Substitutions in a nanobody against a Shuttleworthia HDIG domain protein

The surface covered by this nanobody lay mainly near the N-terminus of the Shuttleworthia HDIG domain protein, across helices and adjoining loops that mixed aliphatic, polar and acidic side chains. All structures here were computed models, and every binding outcome was a prediction from them, not a measurement.

Target, possibly one domain of the protein: MIQLSEQVNPDYIILVEDILSDADFQSLEQYRQHISSNRLQHSINVSYLSWWLARKMNADERMAARAGLLHDFCMYDFYDPANACNESQLLHHPKVAAETSRSHFEISQIEYEAILTHMYPFGPRPLSKVGWIVSHADKMSAFSEMTHVRLGLNRRGRLIPLCGNCA

Starting nanobody: QVQLVESGGGLVQPGGSLRLSCAASGIILDNAIMGWYRQAPGKQRELVARSYVYRPPKYADSVKGRFTISRDNDKSTVYLQMNSLKPEDTAVYYCNILLIRAEFPDLILSWGQGTQVTVSS

Predicted complex (target, then binder):
């Protein structure tokens, strides 16, 4: 059921609508990610949460939103054995995402590094506020998606659990 | 549920014009990112025109000056006016809508079924 009353925050969407409208980026919808999400939806969740955290942390909102959106920009299925390589996907996919993002969009070195380090502590340590924000947002979004606990912003802009099974 | 229905395609001679329409149901377009894409046989889908919420429209270089994207939010419809058509514009044209709701970003991404445009001498 699509709710018709909610509108995306314009301060967020203007930062990322070029990426969101890219057909290769939209193709991420075909890849599963966590129990209740595909890679496109997961990427948007991380992007929006990264933007929100950057506002709270007085970090670069644009870089956080964009790096969060691009952090899993890998056009392959992580779970398909045919895509296996010598290193784990935990270490491999951030490299692929950073390179794919740089080939499709103009991104700063900070954004590139944030993508590379988003799997810390299983990979390199973040080098910037943006990097640690994206890493944290990824883990928070994955937790929400794996546990079916939806998170929302109330009208004061605070994160709250949404009751998906209240009754 | 969101449904997109494209119309306005057909057979046209080079130099002719067509106006494609994409009618959306179940959604309010005010904050949607919308686009027209096309796919010729054996080729990848490519962007033709994009209507942003807060930026000017963007066009593929091959159609600049000939095609115009517009929207009528009251009718929930996006349009592509195609002028000075060339044989290389022959393709299936798809409209695409993306809307993100603020409630913990919930995605609505929808593609139309496509409408054939054929430009033949």
């Amino acid at each position: 059921m699509i709710q018709l009353s909610e509108q995306v925050n314009p301060d967020y969407i203007i930062l990322v609508e070029d990426i969101l409208s890219d057909a290769d980026f939209q193709s991420l919808e075909q890849y599963r990610q966590h129990i209740s999400s595909n890679r496109l939806q997961h990427s948007i969740n991380v992007s929006y949460l990264s933007w929100w955290l950057a506002r709270k942390m007085n970090a670069d909102e644009r870089m956080a939103a964009r790096a969060g959106l691009l952090h899993d920009f890998c056009m392959y299925d992580f779970y398909d054995p045919a895509n296996a390589c010598n290193e784990s996907q935990l270490l491999h996919h951030p490299k692929v995402a950073a390179e794919t993002s740089r080939s499709h969009f103009e991104i700063s070195q900070i954004e590139y590094e944030a993508i590379l380090t988003h799997m810390y502590p299983f990979g390199p340590r973040p080098l910037s506020k943006v990097g640690w924000i994206v890493s944290h947002a990824d883990k928070m979004s994955a937790f929400s998606e794996m546990t079916h606990v939806r998170l929302g912003l109330n009208r004061r802009g605070r994160l709250i659990p949404l009751c998906g099974n209240c009754a | 549920q969101v449904q997109l229905v494209e119309s306005g395609g057909g057979l046209v001679q080079p130099g002719g014009s067509l106006r494609l329409s994409c009618a959306a149901s179940g959604i309010i377009l005010d904050n949607a990112i919308m686009g027209w894409y096309r796919q010729a046989p054996g080729k990848q889908r490519e962007l033709v025109a994009r209507s942003y919420v807060y930026r000017p429209p963007k066009y593929a270089d091959s159609v600049k000056g000939r095609f115009t994207i517009s929207r009528d939010n009251d009718k929930s419809t996006v349009y592509l006016q195609m002028n000075s058509l060339k044989p290389e514009d022959t393709a299936v044209y798809y409209c695409n809508i993306l809307l993100i709701r603020a409630e913990f970003p919930d995605l609505i991404l929808s593609w139309g079924q496509g409408t054939q445009v054929t430009v033949s001498s």

Numbering runs sequentially along each chain, not by an antibody scheme. Each variant was built on, and compared with, the best design so far, called the template.

1. R55V with I108L was expected to hurt binding. In CDR2, Arg55 had formed a salt bridge with target Glu17, which valine could not replace, while Ile108 in CDR3 had no steady contact. The variant could not be placed reliably on the target. The lost charge was the likelier cause, though the substitutions were not separated.

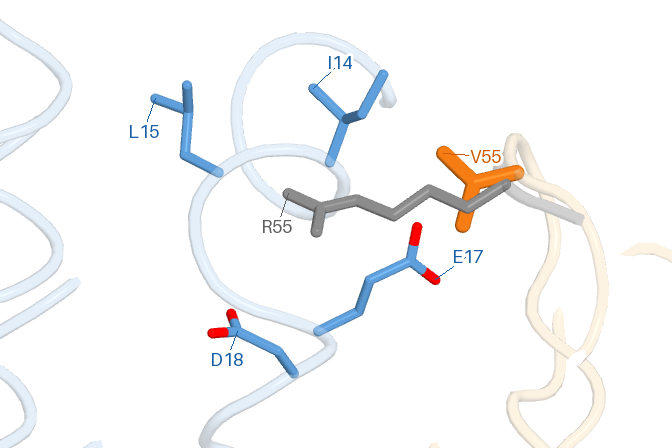
R55V laid onto the earlier pose near target Ile14, Glu17 and Asp18, with the old side chain gray, the new one orange and target residues blue, as in all close-ups. In every panel, a dashed line is a polar contact in that particular model; the text goes by what most predictions agree on, which may be fewer bonds.

2. L98K and I108T, both in CDR3, were expected to hurt. Leu98 had rested against target Leu20, while position 108 had no consistent partner. No dependable binding mode emerged, perhaps because lysine brought a charge to a hydrophobic contact. The starting design remained the template.

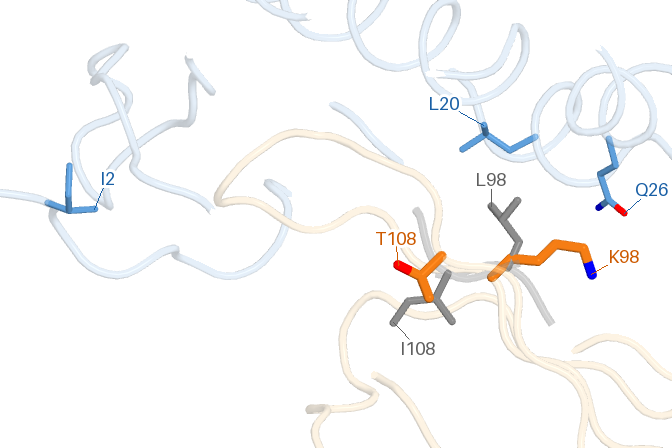
L98K and I108T with target Ile2, Leu20 and Gln26.

3. A102G with L109W, also in CDR3, was expected to help, and became the template. Ala102 had lain against target Gln7 and Val8, whereas glycine only grazed that loop. Trp109 met target Gln26 as leucine had, offering a broader face. The nanobody shifted, and its Tyr54 gained a backbone hydrogen bond to target Glu17, although the Arg55 salt bridge to that residue was among the contacts lost. Neither substitution could be credited alone.

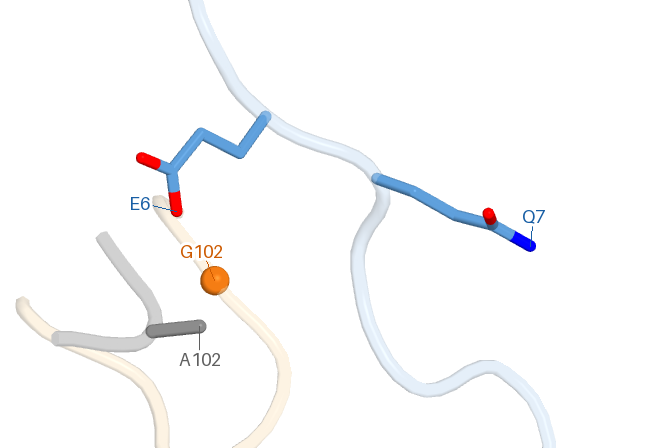
A102G beside target Glu6 and Gln7, with the old binder laid onto the new pose.

4. R50W plus E103N was expected to hurt. Arg50 in CDR2 had hydrogen-bonded to target Ser21, including its backbone, while Glu103 in CDR3 only brushed target Gln7, Asn9 and Tyr48. The variant's placement was uncertain. A rigid indole would probably struggle to reproduce the bonds of a flexible arginine.

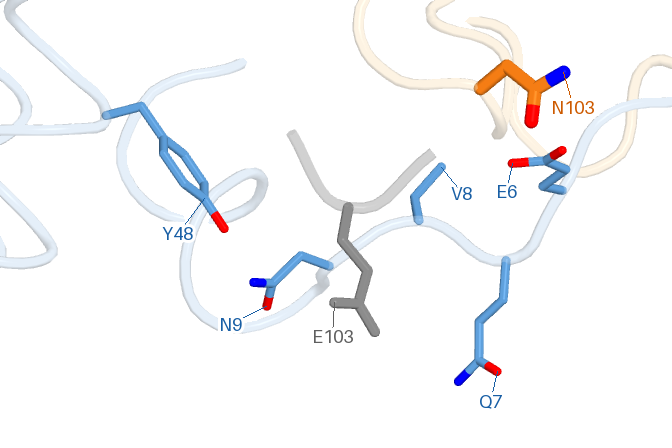
E103N laid onto the earlier pose, with target Glu6, Gln7, Val8, Asn9 and Tyr48.

5. W109D on its own was expected to hurt badly. Trp109 had leaned on target Gln26, and with aspartate there the model found no convincing pose. A short acid offered little packing surface and may also have been repelled by nearby target Glu29.

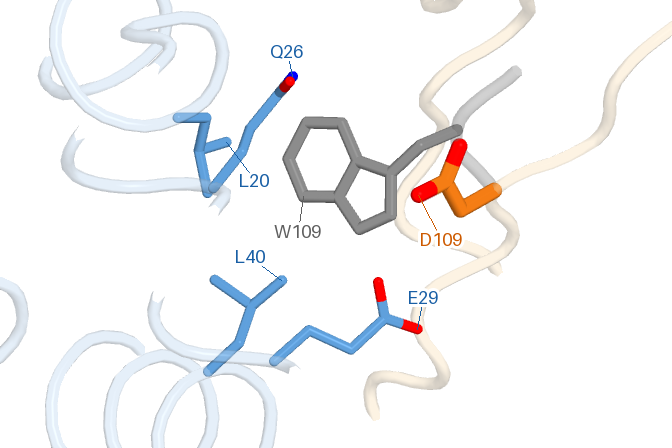
W109D with target Leu20, Gln26, Glu29 and Leu40.

6. Y52F with W109L was expected to make little difference, so the template stayed. Phe52 in CDR2 lay against target Glu17 and Asp18 just as tyrosine had, suggesting that the hydroxyl was dispensable. Leu109 kept the contact with target Gln26 and also reached Glu29. Elsewhere, gains such as a hydrogen bond from framework Tyr37 to target Ser21 came with losses in packing.

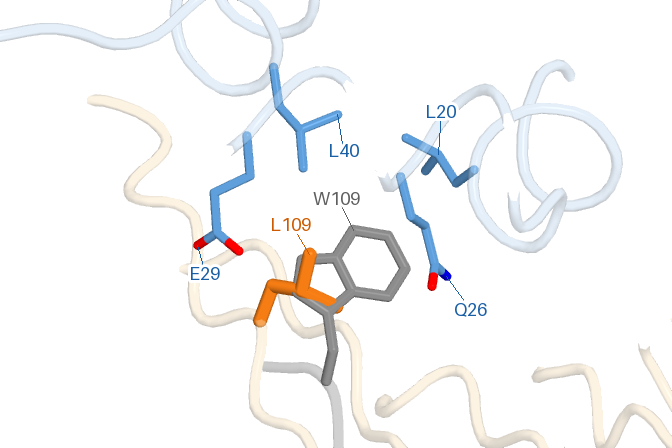
W109L with target Leu20, Gln26, Glu29 and Leu40.

7. I28M together with G102D was expected to hurt. Ile28 in CDR1 had made no lasting contact, and Gly102 had skimmed the target from Glu6 to Asn9. The complex could not be modelled with confidence. Aspartate may have sat poorly so near the acidic Glu6, although an effect of the methionine was not excluded.

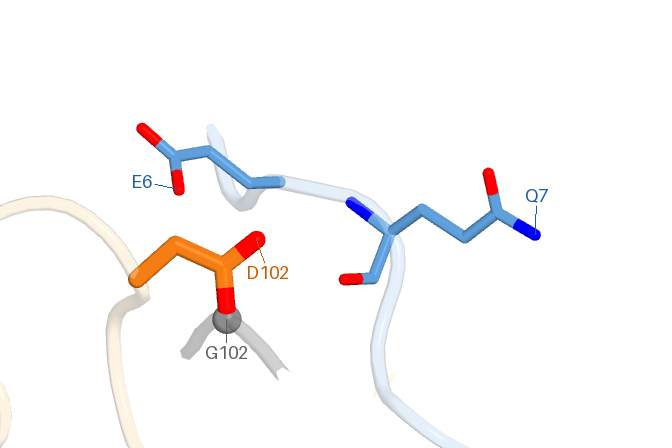
G102D laid onto the earlier pose beside target Glu6 and Gln7.

8. L107R, a single CDR3 substitution, was expected to help. Leucine had contacted target Leu20 and Ile44, whereas arginine hydrogen-bonded to target Gln26 and formed a salt bridge with Glu29. The pose moved, and the nanobody's Asn31 and Tyr54 gained hydrogen bonds to target Gln7. A long, basic side chain apparently suited this border between hydrophobic and acidic surface, and it was carried forward.

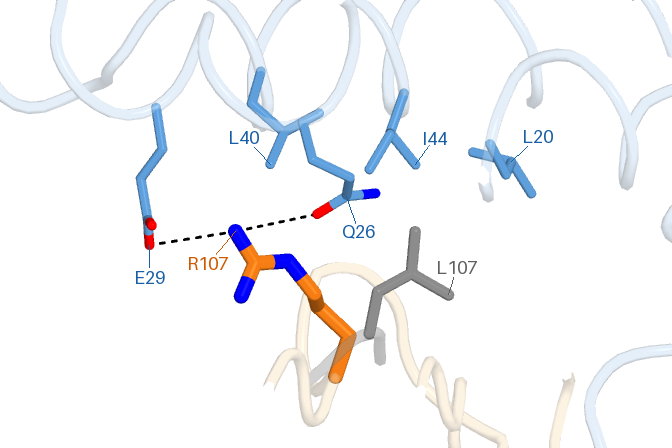
L107R among target Leu20, Gln26, Glu29, Leu40 and Ile44.

9. Y52F combined with V53L in CDR2 was expected to help, and both were kept. Phe52 preserved the contacts with target Glu17 and Asp18, and position 53 still bonded to Glu17 through the backbone. The nanobody's Tyr54 lost its bond to target Gln7, and its Ile100 lost touch with target Leu20. The contacts did not explain the gain.

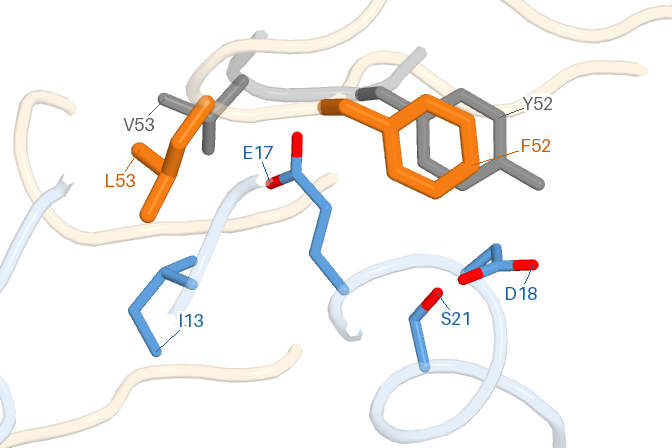
Y52F and V53L with target Ile13, Glu17, Asp18 and Ser21.

10. N31L with R55D was expected to hurt severely. Asn31 in CDR1 had no regular partner in this template. Arg55, despite lying close to target Arg66, had hydrogen-bonded to target Ile14 and Glu17 and formed a salt bridge with Asp18. No trustworthy pose remained, plausibly because aspartate set a negative charge against two target acids.

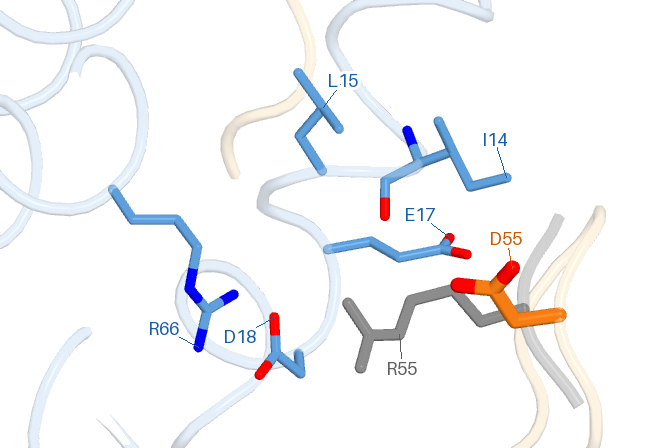
R55D laid onto the earlier pose, with target Ile14, Leu15, Glu17, Asp18 and Arg66.

11. R55F and F104M were expected to hurt greatly, and the model settled on no reliable complex. Phenylalanine at 55 supplied bulk but could not pair with target Asp18, while methionine replaced a CDR3 ring that had touched target Gln41. The result fitted a need for positive charge at 55, without isolating it.

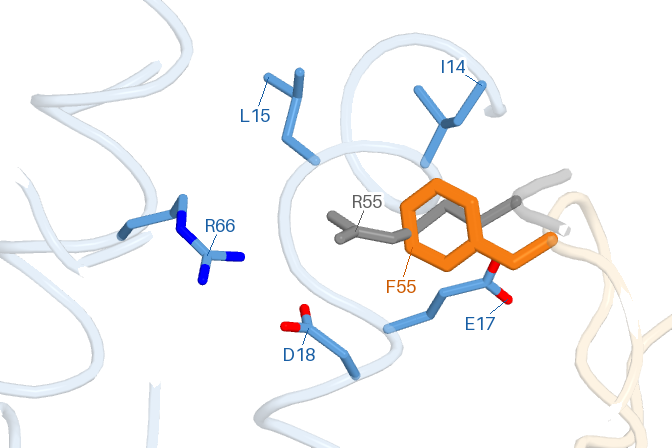
R55F with target Ile14, Leu15, Glu17, Asp18 and Arg66.

12. L53V with R107E was expected to hurt markedly. Leu53 had bonded through the backbone to target Glu17, and Arg107 by now only grazed target Gln26, Leu40 and Ile44. The variant had no well-defined pose. Since earlier templates had tolerated Val53, suspicion fell on the glutamate, which might have been repelled by target Glu29.

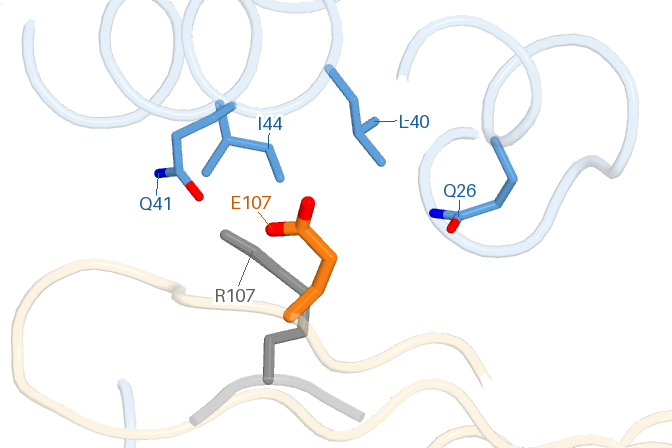
R107E with target Gln26, Leu40, Gln41 and Ile44.

13. L98R paired with F104M was expected to hurt a great deal. Leu98 had covered target Leu20 and Ser21, and Phe104 had met target Gln41. Once more the nanobody could not be positioned with confidence. As with the earlier lysine, a charge at 98 probably suited Leu20 poorly, but Met104 had also appeared in another unfavorable variant.

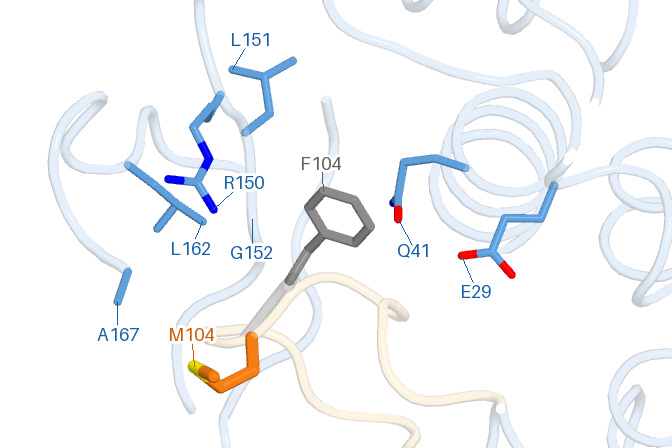
F104M with target Glu29, Gln41, Arg150, Leu151 and neighboring residues.

14. L53D plus R55V was expected to hurt substantially. Asp53 lost the backbone bond to target Glu17, and Val55 scarcely reached that residue, giving up arginine's hydrogen bonds and its salt bridge to target Asp18. The nanobody shifted and its Arg50 paired with Glu17 instead, but lost its bond to the backbone of target Ser21. Making CDR2 more negative apparently sat badly with this acidic helix.

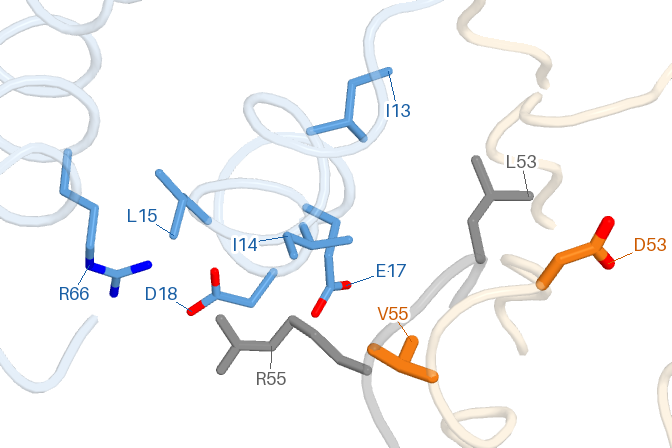
R55V and L53D with target Ile13, Ile14, Leu15, Glu17, Asp18 and Arg66.

15. I100L with F104G in CDR3 was expected to help, and gave the next template. Leu100 occupied the same hydrophobic patch as isoleucine, on target Val8 and Ile13, while Gly104 gave up the contact with target Gln41. The ring at 104 was therefore not essential. A better leucine fit or a freer loop might have contributed, but the contacts offered no clear explanation.

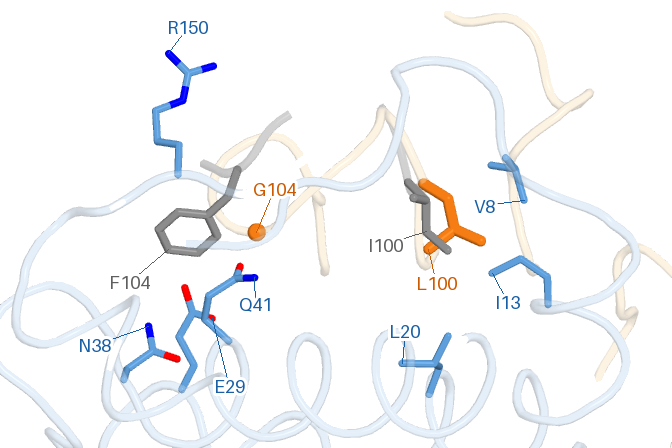
F104G and I100L with target Val8, Ile13, Leu20, Gln41 and neighboring residues.

16. W109L, this time alone, was expected to hurt sharply. In this template Trp109 spanned target Ser21, Ala23 and Gln26, whereas leucine held no steady contact. The pose shifted, and the nanobody's Arg107 left target Leu40. The same substitution had been tolerated alongside Y52F in variant 6, so the indole seemed to matter more once it covered this wider patch.

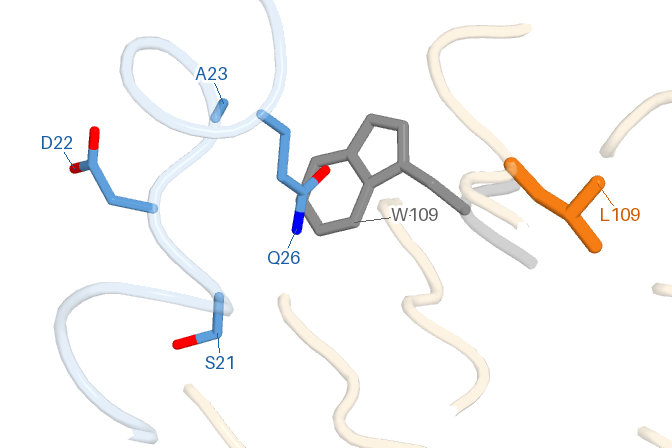
W109L with target Ser21, Asp22, Ala23 and Gln26.

17. Y54W in CDR2 was expected to hurt. Like tyrosine, tryptophan lay across target Pro10, Ile13, Ile14 and Glu17 and kept the backbone hydrogen bond to Glu17. The contacts did not account for the loss, though the larger ring may have fitted the helix less comfortably.

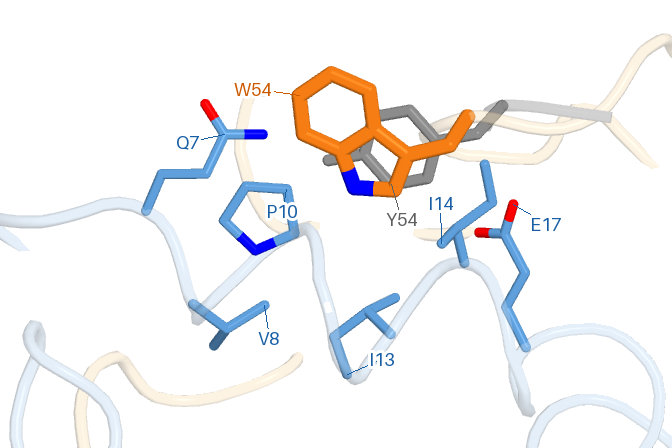
Y54W with target Gln7, Val8, Pro10, Ile13, Ile14 and Glu17.

18. N31G with R107V was expected to hurt heavily. Glycine lost the contact that Asn31 had made with target Val8. Val107 touched target Gln41 and Ile44 as well as Leu40, arginine's partner, and gained a backbone hydrogen bond to Gln41. However, the pose shifted and the nanobody's Trp109 came away from target Ser21 and Ala23. That loss may have outweighed the local gains, though neither substitution was isolated.

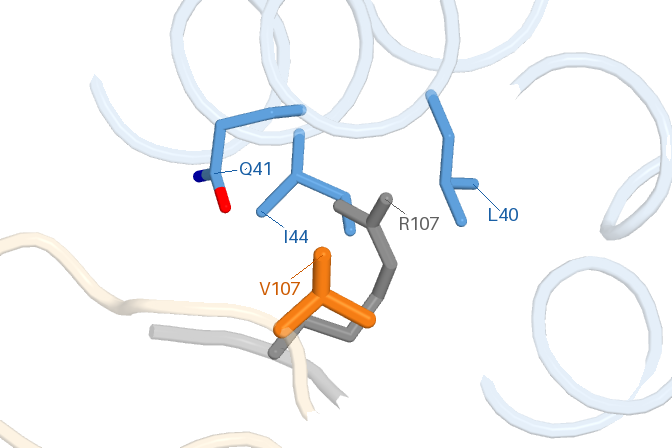
R107V with target Leu40, Gln41 and Ile44, the old binder laid onto the new pose.

The best design was variant 15, carrying Y52F, V53L, I100L, A102G, F104G, L107R and L109W. It was predicted to bind far better than the starting nanobody, with a confidently modelled interface.

Final nanobody: QVQLVESGGGLVQPGGSLRLSCAASGIILDNAIMGWYRQAPGKQRELVARSFLYRPPKYADSVKGRFTISRDNDKSTVYLQMNSLKPEDTAVYYCNILLLRGEGPDRIWSWGQGTQVTVSS

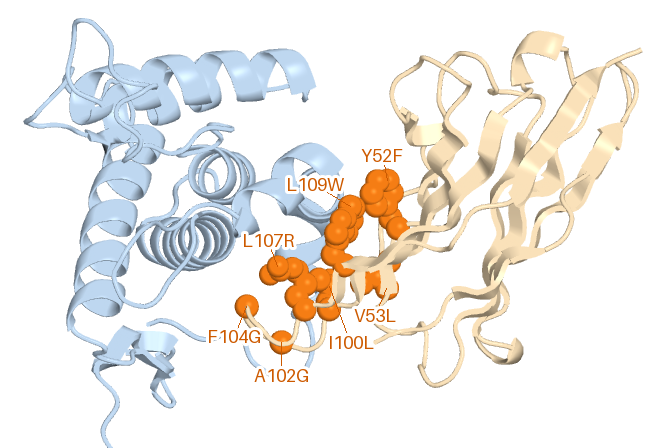
The whole final complex, with the target pale blue, the binder pale orange and side chains that differ from the start as orange spheres.

The predictions favored a CDR2 matched to the target helix bearing Glu17 and Asp18. That meant arginine at 55 to pair with the acidic surface, a ring at 52 against it, and backbone hydrogen bonds to Glu17 from positions 53 to 55. Tyrosine was preferred to tryptophan at 54, over target Pro10, Ile13 and Ile14, and Arg50 supplied a bond to target Ser21.

In CDR3, they favored aliphatic side chains at 98 and 100, against target Leu20, Val8 and Ile13, and tryptophan at 109 across target Ser21, Ala23 and Gln26. Arginine was preferred at 107, even though its salt bridge did not persist, and glycine was accommodated at 102 and 104.

The predictions argued against acids at nanobody positions 53, 55, 102, 107 and 109, a positive charge at 98, and loss of Arg50 or Arg55. Most of those warnings came from paired substitutions, so the firmest individual preferences were Arg107, Tyr54 and, in the final pose, Trp109.